Side-chain edits in an antibody Fv against a HalOD1 output domain

An acidic surface with exposed aliphatic side chains poses a mixed chemical problem: a binder must cover the nonpolar groups while leaving nearby carboxylates either solvated or paired. The target here is a HalOD1 output domain-containing protein from an unclassified Haladaptatus, possibly a single domain of it. All structures and binding effects described here are computed, and none is measured.

Target sequence: MCANRASAVALEALVQYDDLDLDEMGLRLYDLVDPEALDSLFCHQEESAPSVEFEVCDATVHVWQSDGEIRARVNDEHD

Starting Fv: VH: EVQLVESGGGLVQPGGSLRLSCAASGYTFTDLIYHWVRQAPGKGLEWVGMIDPKKGEIRFNPNFKDRFTISADTSKNTAYLQMNSLRAEDTAVYYCATSQKPELPLEYWGQGTLVTVSS VL: DIQMTQSPSSLSASVGDRVTITCKSSQSLFNEYLNVDLLAWYQQKPGKAPKLLIYWGDLLQSGVPSRFSGSGSGTDFTLTISSLQPEDFATYYCQQFYSTPWTFGQGTKVEIK

Backbone model:
Amino acid sequence: MCANRASAVALEALVQYDDLDLDEMGLRLYDLVDPEALDSLFCHQEESAPSVEFEVCDATVHVWQSDGEIRARVNDEHD
Amino acid sequence: EVQLVESGGGLVQPGGSLRLSCAASGYTFTDLIYHWVRQAPGKGLEWVGMIDPKKGEIRFNPNFKDRFTISADTSKNTAYLQMNSLRAEDTAVYYCATSQKPELPLEYWGQGTLVTVSS
Amino acid sequence: DIQMTQSPSSLSASVGDRVTITCKSSQSLFNEYLNVDLLAWYQQKPGKAPKLLIYWGDLLQSGVPSRFSGSGSGTDFTLTISSLQPEDFATYYCQQFYSTPWTFGQGTKVEIK
């Protein structure tokens, strides 16, 4: 049902996050989270709106489903 | 939402100069990368170059490097394309477009400004 | 420079048809650190600026109808319109943003019969 994969949406949010550069750190998304597992949690026809959080270095990635779309946000792990 | 407005196009004679402006609003100016893309009448799209005002980085299509320069004025939220030694083949619509990072595409585009180089 | 070759140059199709456009790059667009291809698709209607449809090969831009999809990897990419609509009359461009200078395909004009 969803047009996009959760792992791609999460990666897009991470790429936009200025304080983290996976490329410069020599990190790959596969080293930090299992993309197939993340993708499997979303866009089931009969489930409520799922929500997942996970941490990447000093940041928290929040992935959730809203209005039939997968969304992601990256927040500082500051507090 | 990001809004981009190009201006400065017009009719110019061969050998002349013209400066195009791209006024940006709706986002922090220095958080975007500004690109110039042109399209000759009836032709495809050609990337001219870019400026990243935060990093101070400028890149050009080699075909334009000697004649065109790109700059930005953060106090005016405006990117510029200076075109010198203009030729008939430079006749095109010139678009300003933005990406947030080098790994992201051209998400927002202006309306374009027409440059005509003709005797 | 990375050359981008689109096929076909133009096509005519009826409303409801499935349309495919191909794009081939002269070298791989795959970024191994991000695990995505740095390839975008744009739609351009006459007299208008291009509009982003798809990036990273298959990621649909927000607000773009789901009848548009991207596929492929490395050097071979496809844009698919699953059920062509009258508003899809436009020219479509692929574009690599793997390395400068950024380059576009020649474009594919889609005409509605």

Numbering runs sequentially along each chain. Binder residues carry the label VH or VL, and unlabelled residues belong to the target. Each candidate is made from, and compared with, the best design so far, called the parent sequence.

Candidate 1. VL Tyr55→Asn replaces a framework ring lying against Glu12, and VL Leu59→Asn replaces a CDR-L2 contact with Asn4 and Glu12. Predicted binding is essentially unchanged, and the parent sequence stays. Both new amides hydrogen-bond to Glu12, and VL Asn59 also bonds to Asn4 and meets Ala8. The polar gains may simply offset the lost nonpolar surface.

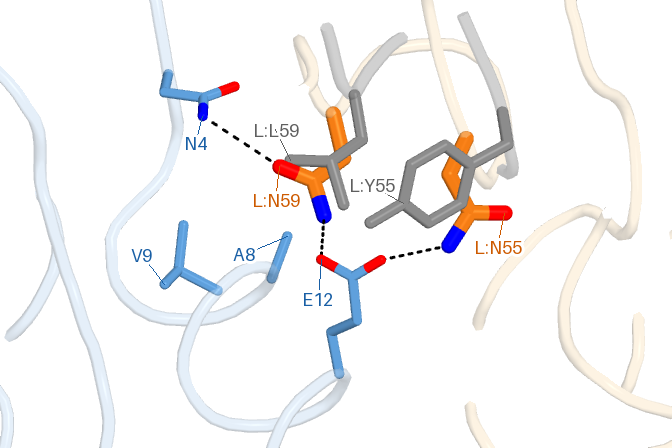
VL Tyr55→Asn and Leu59→Asn near target Asn4, Ala8 and Glu12, with old side chains in gray, new ones in orange and target residues in blue. Here and below, any dashes link polar atoms that lie close in one sampled model; the discussion ignores those that don't recur across predictions.

Candidate 2. VH Leu104→Tyr, VL Tyr33→Lys and VL Tyr55→Gly alter residues resting on Val15, Asp23 and Glu12, respectively. The candidate scores far below the parent sequence. It yields no reliable docked structure, so contacts cannot explain the result, although losing both VL rings at once may be costly.

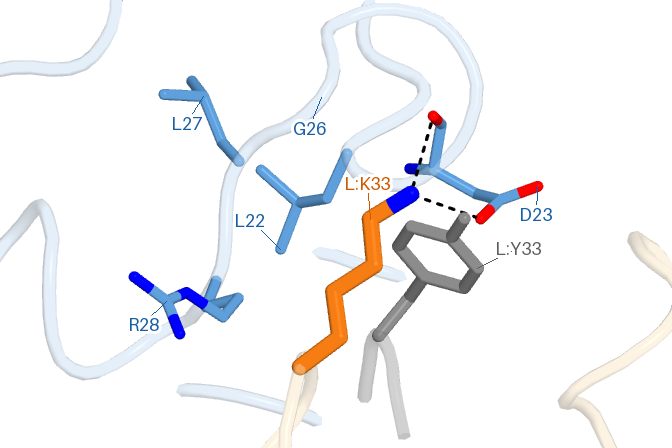
VL Tyr33→Lys with target Leu22, Asp23, Gly26, Leu27 and Arg28.

Candidate 3. In CDR-H3, VH Gln100→Ser and VH Glu103→Lys change residues that only graze Gln16 and Val15, respectively. The pair is predicted to improve binding greatly and is carried forward. VH Ser100 hydrogen-bonds to Gln16, and VH Lys103 forms a salt bridge with Asp23. Elsewhere, VH Lys55 pairs with Glu24, VL Asn31 bonds to Asp23, and VL Tyr33 reaches Leu27. Reversing a negative charge beside an acidic surface is a plausible cause, but neither edit is tested alone.

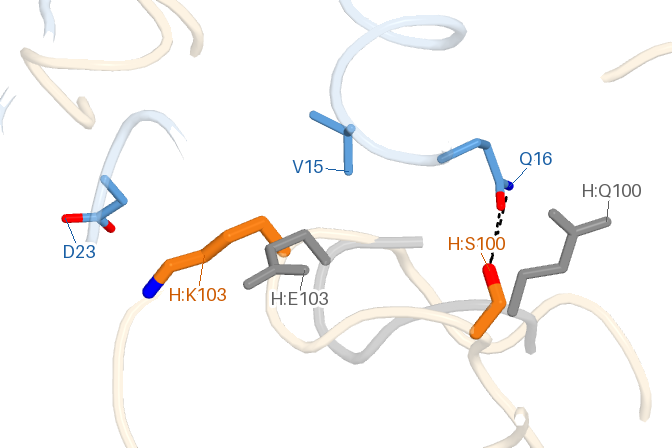
VH Gln100→Ser and Glu103→Lys with target Val15, Gln16 and Asp23.

Candidate 4. VH Ser100→Leu, VH Lys103→Tyr and VL Asp58→Ser change the partners of Gln16, Asp23 and Arg5. This candidate is predicted to bind much more weakly. VH Tyr103 lies against Val15 and Asp23, VH Leu100 makes only glancing contact, and VL Ser58 has no steady partner. VH Lys101 also leaves Val15, Gln16 and Asp18 for Asp21. Nonpolar contact apparently cannot replace the lost hydrogen bond and salt bridges.

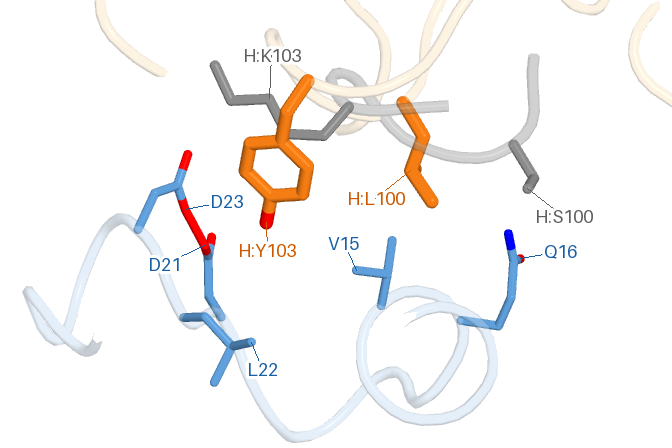
VH Ser100→Leu and Lys103→Tyr with target Val15, Gln16 and Asp23.

Candidate 5. VH Lys103→Val changes the partner of Asp23, VL Asn35→Phe a contact with Leu29, and VL Trp56→Leu a ring spanning Leu11, Glu12 and Val15. The edits are predicted to destabilize the complex severely. VH Val103 meets Val15 and VL Phe35 meets Tyr30, while VL Leu56 retains only Glu12. The cost probably reflects both the lost salt bridge and poorer coverage of the helix.

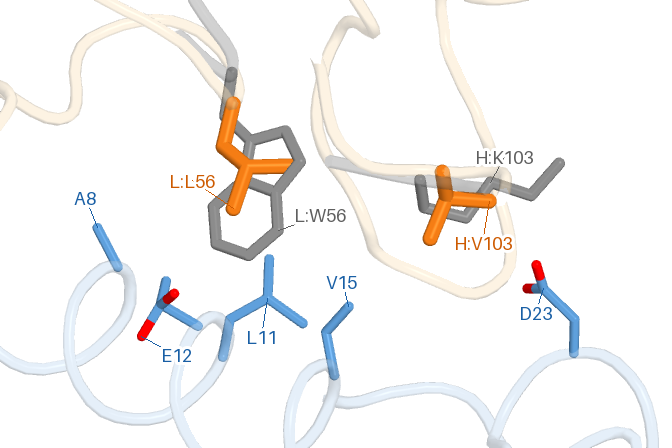
VL Trp56→Leu and VH Lys103→Val with target Leu11, Glu12, Val15 and Asp23.

Candidate 6. VL Glu32→Asp and VL Asp58→Ser edit residues paired with Arg28 and Arg5, while VL Asn35→Gly removes a side chain touching Leu29. Together they are expected to hurt binding. All three replacements merely brush the target, and both arginine salt bridges disappear, as does that between VH Lys55 and Glu24. Aspartate keeps the charge of glutamate but may be too short to reach Arg28.

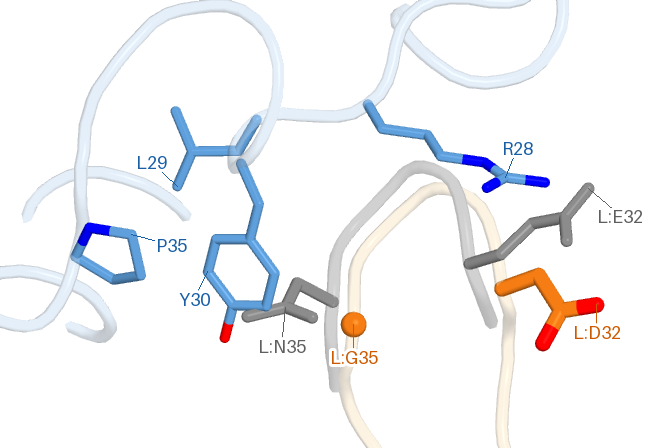
VL Glu32→Asp and Asn35→Gly with target Arg28, Leu29 and Tyr30.

Candidate 7. VL Leu34→Arg replaces a contact with Leu11 and Leu22, and VL Tyr55→Lys replaces the ring on Glu12. The result scores below the parent sequence. Yet VL Arg34 forms salt bridges with Asp21 and Asp23, and VL Lys55 forms one with Glu12. Contact with Leu22 is lost, and VH Leu104 leaves Gln16. The new ion pairs may not repay the cost of desolvating charges at formerly hydrophobic positions.

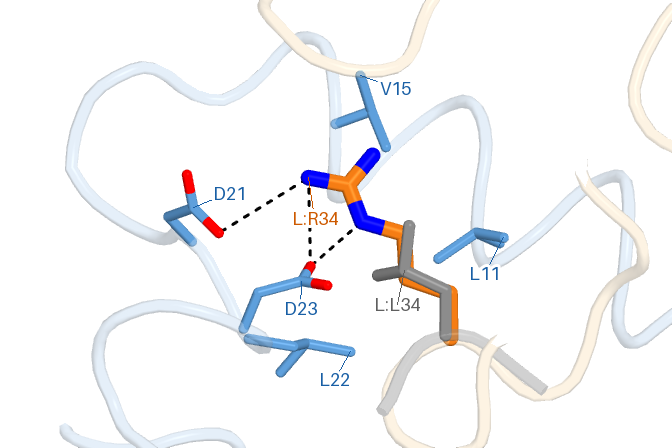
VL Leu34→Arg with target Leu11, Asp21, Leu22 and Asp23.

Candidate 8. VH Lys54→Val changes a residue skimming Asp18, VH Leu104→Val one on Val15 and Gln16, and VL Tyr33→Gln a ring covering Asp23 and Gly26 through Arg28. The combination is predicted to impair binding. VL Gln33 hydrogen-bonds to Asp23 and the backbone of Leu22 and Leu27, but no longer covers Gly26. VH Val54 has no steady contact, VH Val104 keeps only Val15, and VH Lys101 loses Gln16 and Asp18. These losses seem to outweigh the added hydrogen bonds.

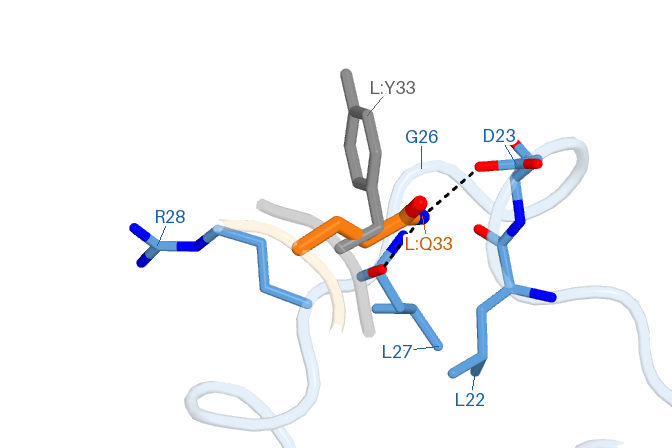
VL Tyr33→Gln with target Leu22, Asp23, Gly26, Leu27 and Arg28.

Candidate 9. VL Tyr33→Phe and VL Tyr55→Phe strip the hydroxyls from the rings on the Gly26 loop and Glu12, while VL Leu59→Pro replaces a contact with Asn4, Ala8 and Glu12. The candidate is predicted to bind more tightly and becomes the parent sequence. Both rings keep their partners, including the backbone hydrogen bond from VL position 33 to Leu29, and VL Pro59 touches only Ala8. The contacts do not explain the gain, though a lower desolvation cost could contribute.

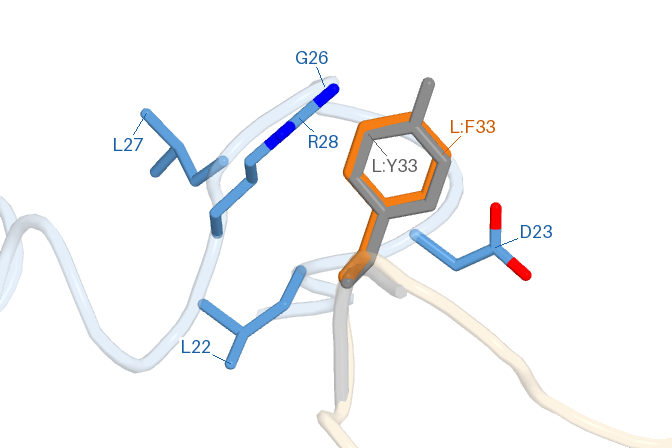
VL Tyr33→Phe with target Asp23, Gly26, Leu27 and Arg28.

Candidate 10. VL Phe55→Tyr restores the hydroxyl on the ring against Glu12, VL Pro59→Val changes the contact with Ala8, and VL Leu60→Ile alters a residue whose backbone bonds to Asn4. This set scores above the parent sequence and is kept. VL Tyr55 now hydrogen-bonds to Glu12, VL Val59 lightly touches Asn4, Arg5 and Ala8, and VL Ile60 preserves the backbone bond. The new bond may help, and the smaller neighbor at VL position 59 may leave room for it.

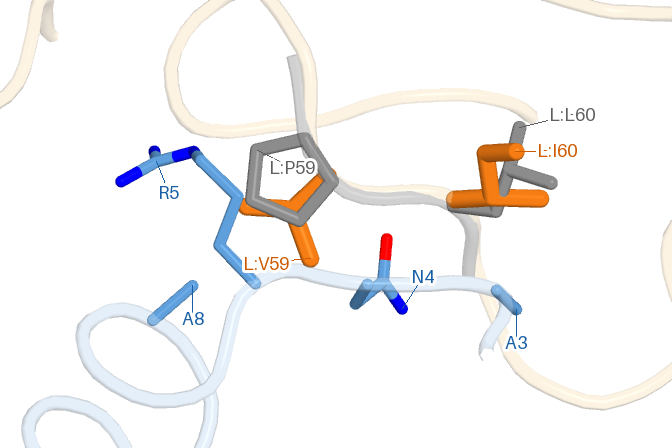
VL Pro59→Val and Leu60→Ile with target Ala3, Asn4, Arg5 and Ala8.

Candidate 11. VL Phe33→Met, VL Leu34→Thr and VL Tyr55→Asn change the residues on the Gly26 loop, on Leu11 and Leu22, and on Glu12, respectively. Weaker binding is predicted. VL Met33 misses Leu27, VL Thr34 keeps both leucines, and VL Asn35 leaves Leu29. VL Asn55 has no steady contact, unlike in candidate 1, so an amide seems an undependable partner for Glu12.

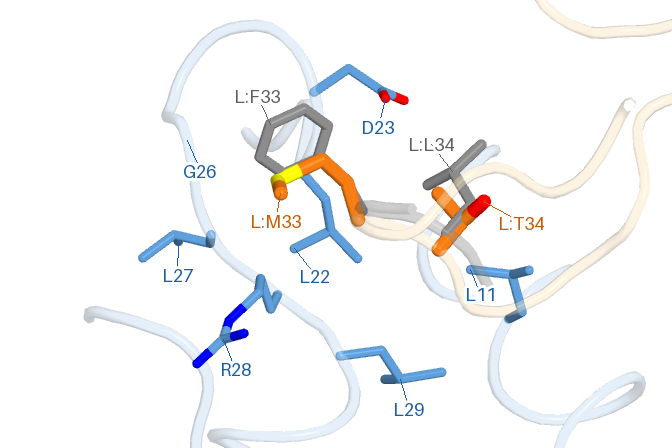
VL Phe33→Met and Leu34→Thr with target Leu11, Leu22, Gly26 and Leu27.

Candidate 12. VL Trp56→Leu again replaces the ring across Leu11, Glu12 and Val15, now alongside VL Ile60→Asp at the backbone contact with Asn4. The pair is expected to hurt binding badly. VL Asp60 keeps that bond, but VL Leu56 only grazes Leu11. With candidate 5, this points to a need for the broad indole, though the added negative charge may share the blame.

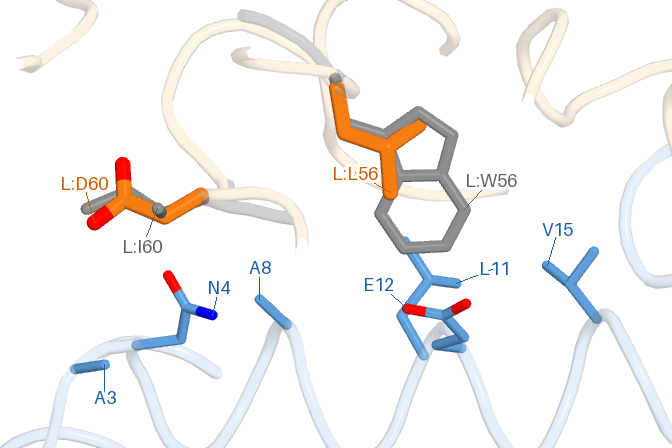
VL Trp56→Leu and Ile60→Asp with target Asn4, Leu11, Glu12 and Val15.

Candidate 13. VL Phe33→Tyr returns a hydroxyl to the ring on the Gly26 loop, and VL Val59→Leu enlarges a residue in slight contact with Asn4, Arg5 and Ala8. These reversions are predicted to destabilize the complex. VL Tyr33 has the same partners as phenylalanine, while VL Leu59 presses on Asn4, Ala8 and Glu12, and the bond from VL Tyr55 to Glu12 disappears. Leucine may crowd that bond, but a penalty from the hydroxyl cannot be excluded.

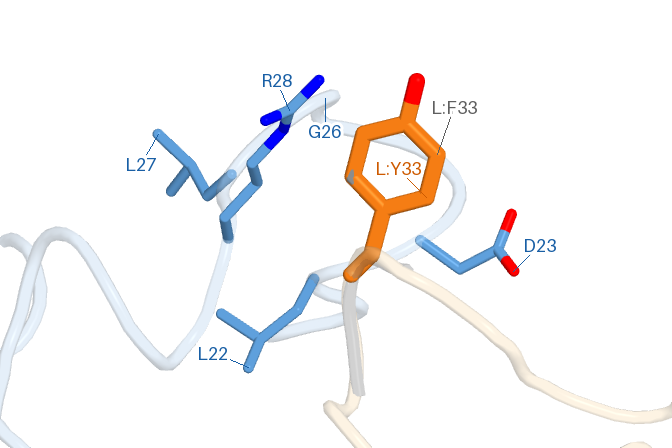
VL Phe33→Tyr with target Asp23, Gly26, Leu27 and Arg28.

Candidate 14. VL Phe33→Leu replaces the same ring, and VL Leu34→Asn replaces the neighboring contact with Leu11 and Leu22. The candidate scores far below the parent sequence. VL Leu33 loses Gly26 and Leu27. VL Asn34 gives up Leu22 and hydrogen-bonds to Asp23, while VL Asn31 loses its own bond to that carboxylate. The likely effect is less buried nonpolar surface with no net polar gain.

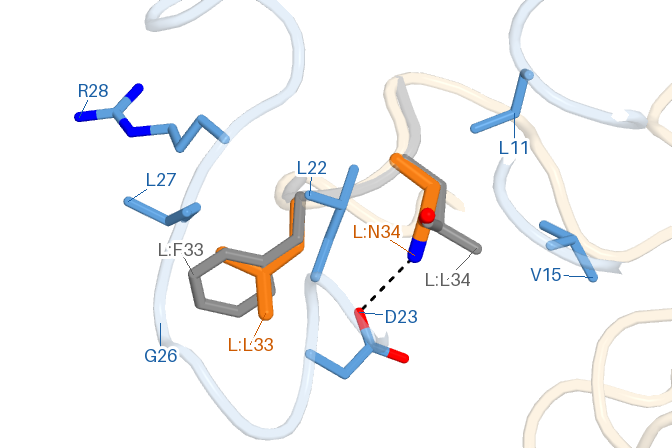
VL Phe33→Leu and Leu34→Asn with target Leu11, Leu22, Asp23, Gly26 and Leu27.

Candidate 15. VH Lys103→Asn changes the partner of Asp23, VH Leu104→Asp the residue on Val15 and Gln16, and VL Val59→His a marginal contact near Ala8. These edits are predicted to impair binding severely. No dependable binding geometry emerges, so contacts offer no explanation. Making CDR-H3 more negative beside an acidic target is one possible cause.

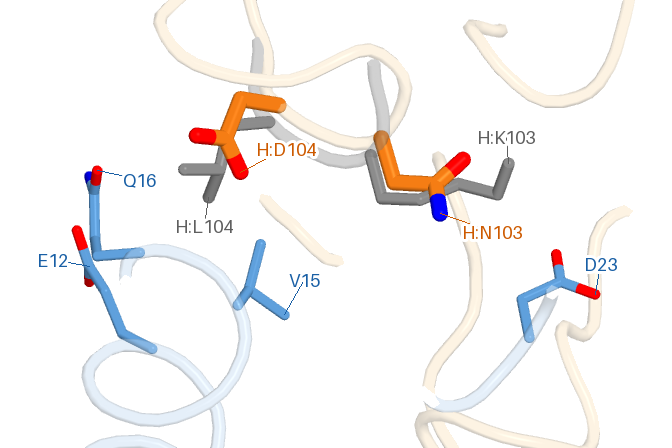
VH Lys103→Asn and Leu104→Asp, laid onto the pose of the parent sequence, with target Val15, Gln16 and Asp23.

Candidate 16. In CDR-L1, VL Asn31→Lys changes a hydrogen-bond partner of Asp23, VL Phe33→Val the ring on the Gly26 loop, and VL Leu34→Phe the contact with Leu11 and Leu22. The Fv is predicted to bind more weakly. VL Lys31 scarcely reaches Asp23 despite its complementary charge. VL Phe34 adds Val15 and Asp23, but VL Val33 leaves Gly26 through Arg28, keeping its backbone bond to Leu29. A ring at the adjacent position apparently does not compensate.

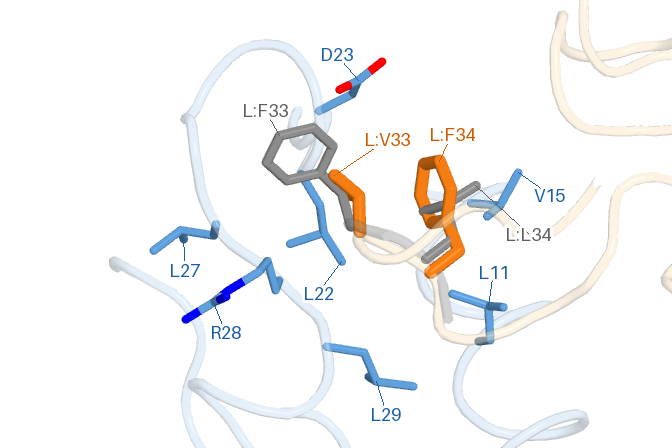
VL Phe33→Val and Leu34→Phe with target Leu11, Val15, Leu22, Asp23 and Leu27.

Candidate 17. VH Lys55→Arg alters the partner of Glu24, VL Asn31→Tyr a partner of Asp23, and VL Trp56→His the ring across Leu11, Glu12 and Val15. The result scores far below the parent sequence. Its placement on the target is too uncertain to assign contacts. A smaller, more polar ring may cover the helix poorly, consistent with candidates 5 and 12.

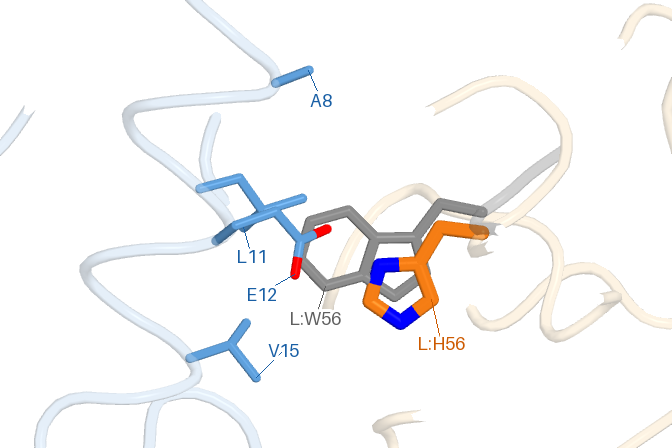
VL Trp56→His with target Ala8, Leu11, Glu12 and Val15.

The best design is candidate 10, which has a confidently modelled interface and is predicted to bind far more tightly than the starting Fv. It carries VH Gln100→Ser and Glu103→Lys, with VL Tyr33→Phe, Leu59→Val and Leu60→Ile.

Final Fv: VH: EVQLVESGGGLVQPGGSLRLSCAASGYTFTDLIYHWVRQAPGKGLEWVGMIDPKKGEIRFNPNFKDRFTISADTSKNTAYLQMNSLRAEDTAVYYCATSSKPKLPLEYWGQGTLVTVSS VL: DIQMTQSPSSLSASVGDRVTITCKSSQSLFNEFLNVDLLAWYQQKPGKAPKLLIYWGDVIQSGVPSRFSGSGSGTDFTLTISSLQPEDFATYYCQQFYSTPWTFGQGTKVEIK

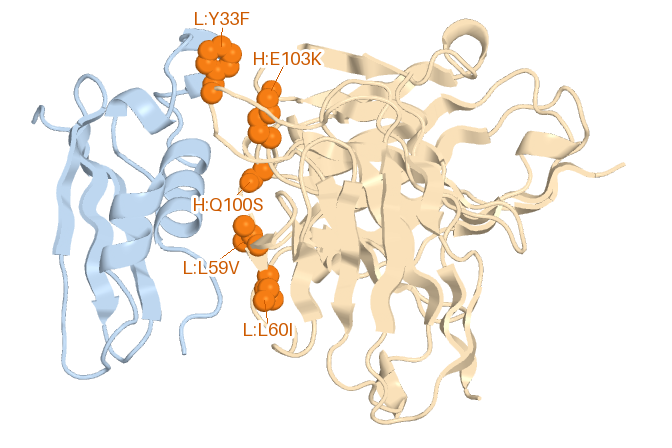
The final complex, with the target in pale blue, the binder in pale orange and side chains that differ from the start as orange spheres.

Edits always come in groups, so preferences at single positions remain inferences. The predictions favor a hydrophobic core: VL Trp56 across Leu11, Glu12 and Val15, VL Leu34 on Leu11 and Leu22, VH Leu104 on Val15 and Gln16, and an aromatic ring, preferably phenylalanine, at VL position 33 on the Gly26 loop.

Around this core, they favor VH lysines facing acids, with 54 and 101 at Asp18, 55 at Glu24 and 103 at Asp23, and VL Glu32 and Asp58 facing Arg28 and Arg5. Hydrogen bonds from VH Ser100 to Gln16, VL Asn31 to Asp23 and VL Tyr55 to Glu12 complete the site, with a compact residue at VL position 59. The predictions disfavor shrinking the rings at VL positions 33 and 56, placing acids at VH positions 103 and 104, and trading core hydrophobic contacts for polar ones, even when new salt bridges form.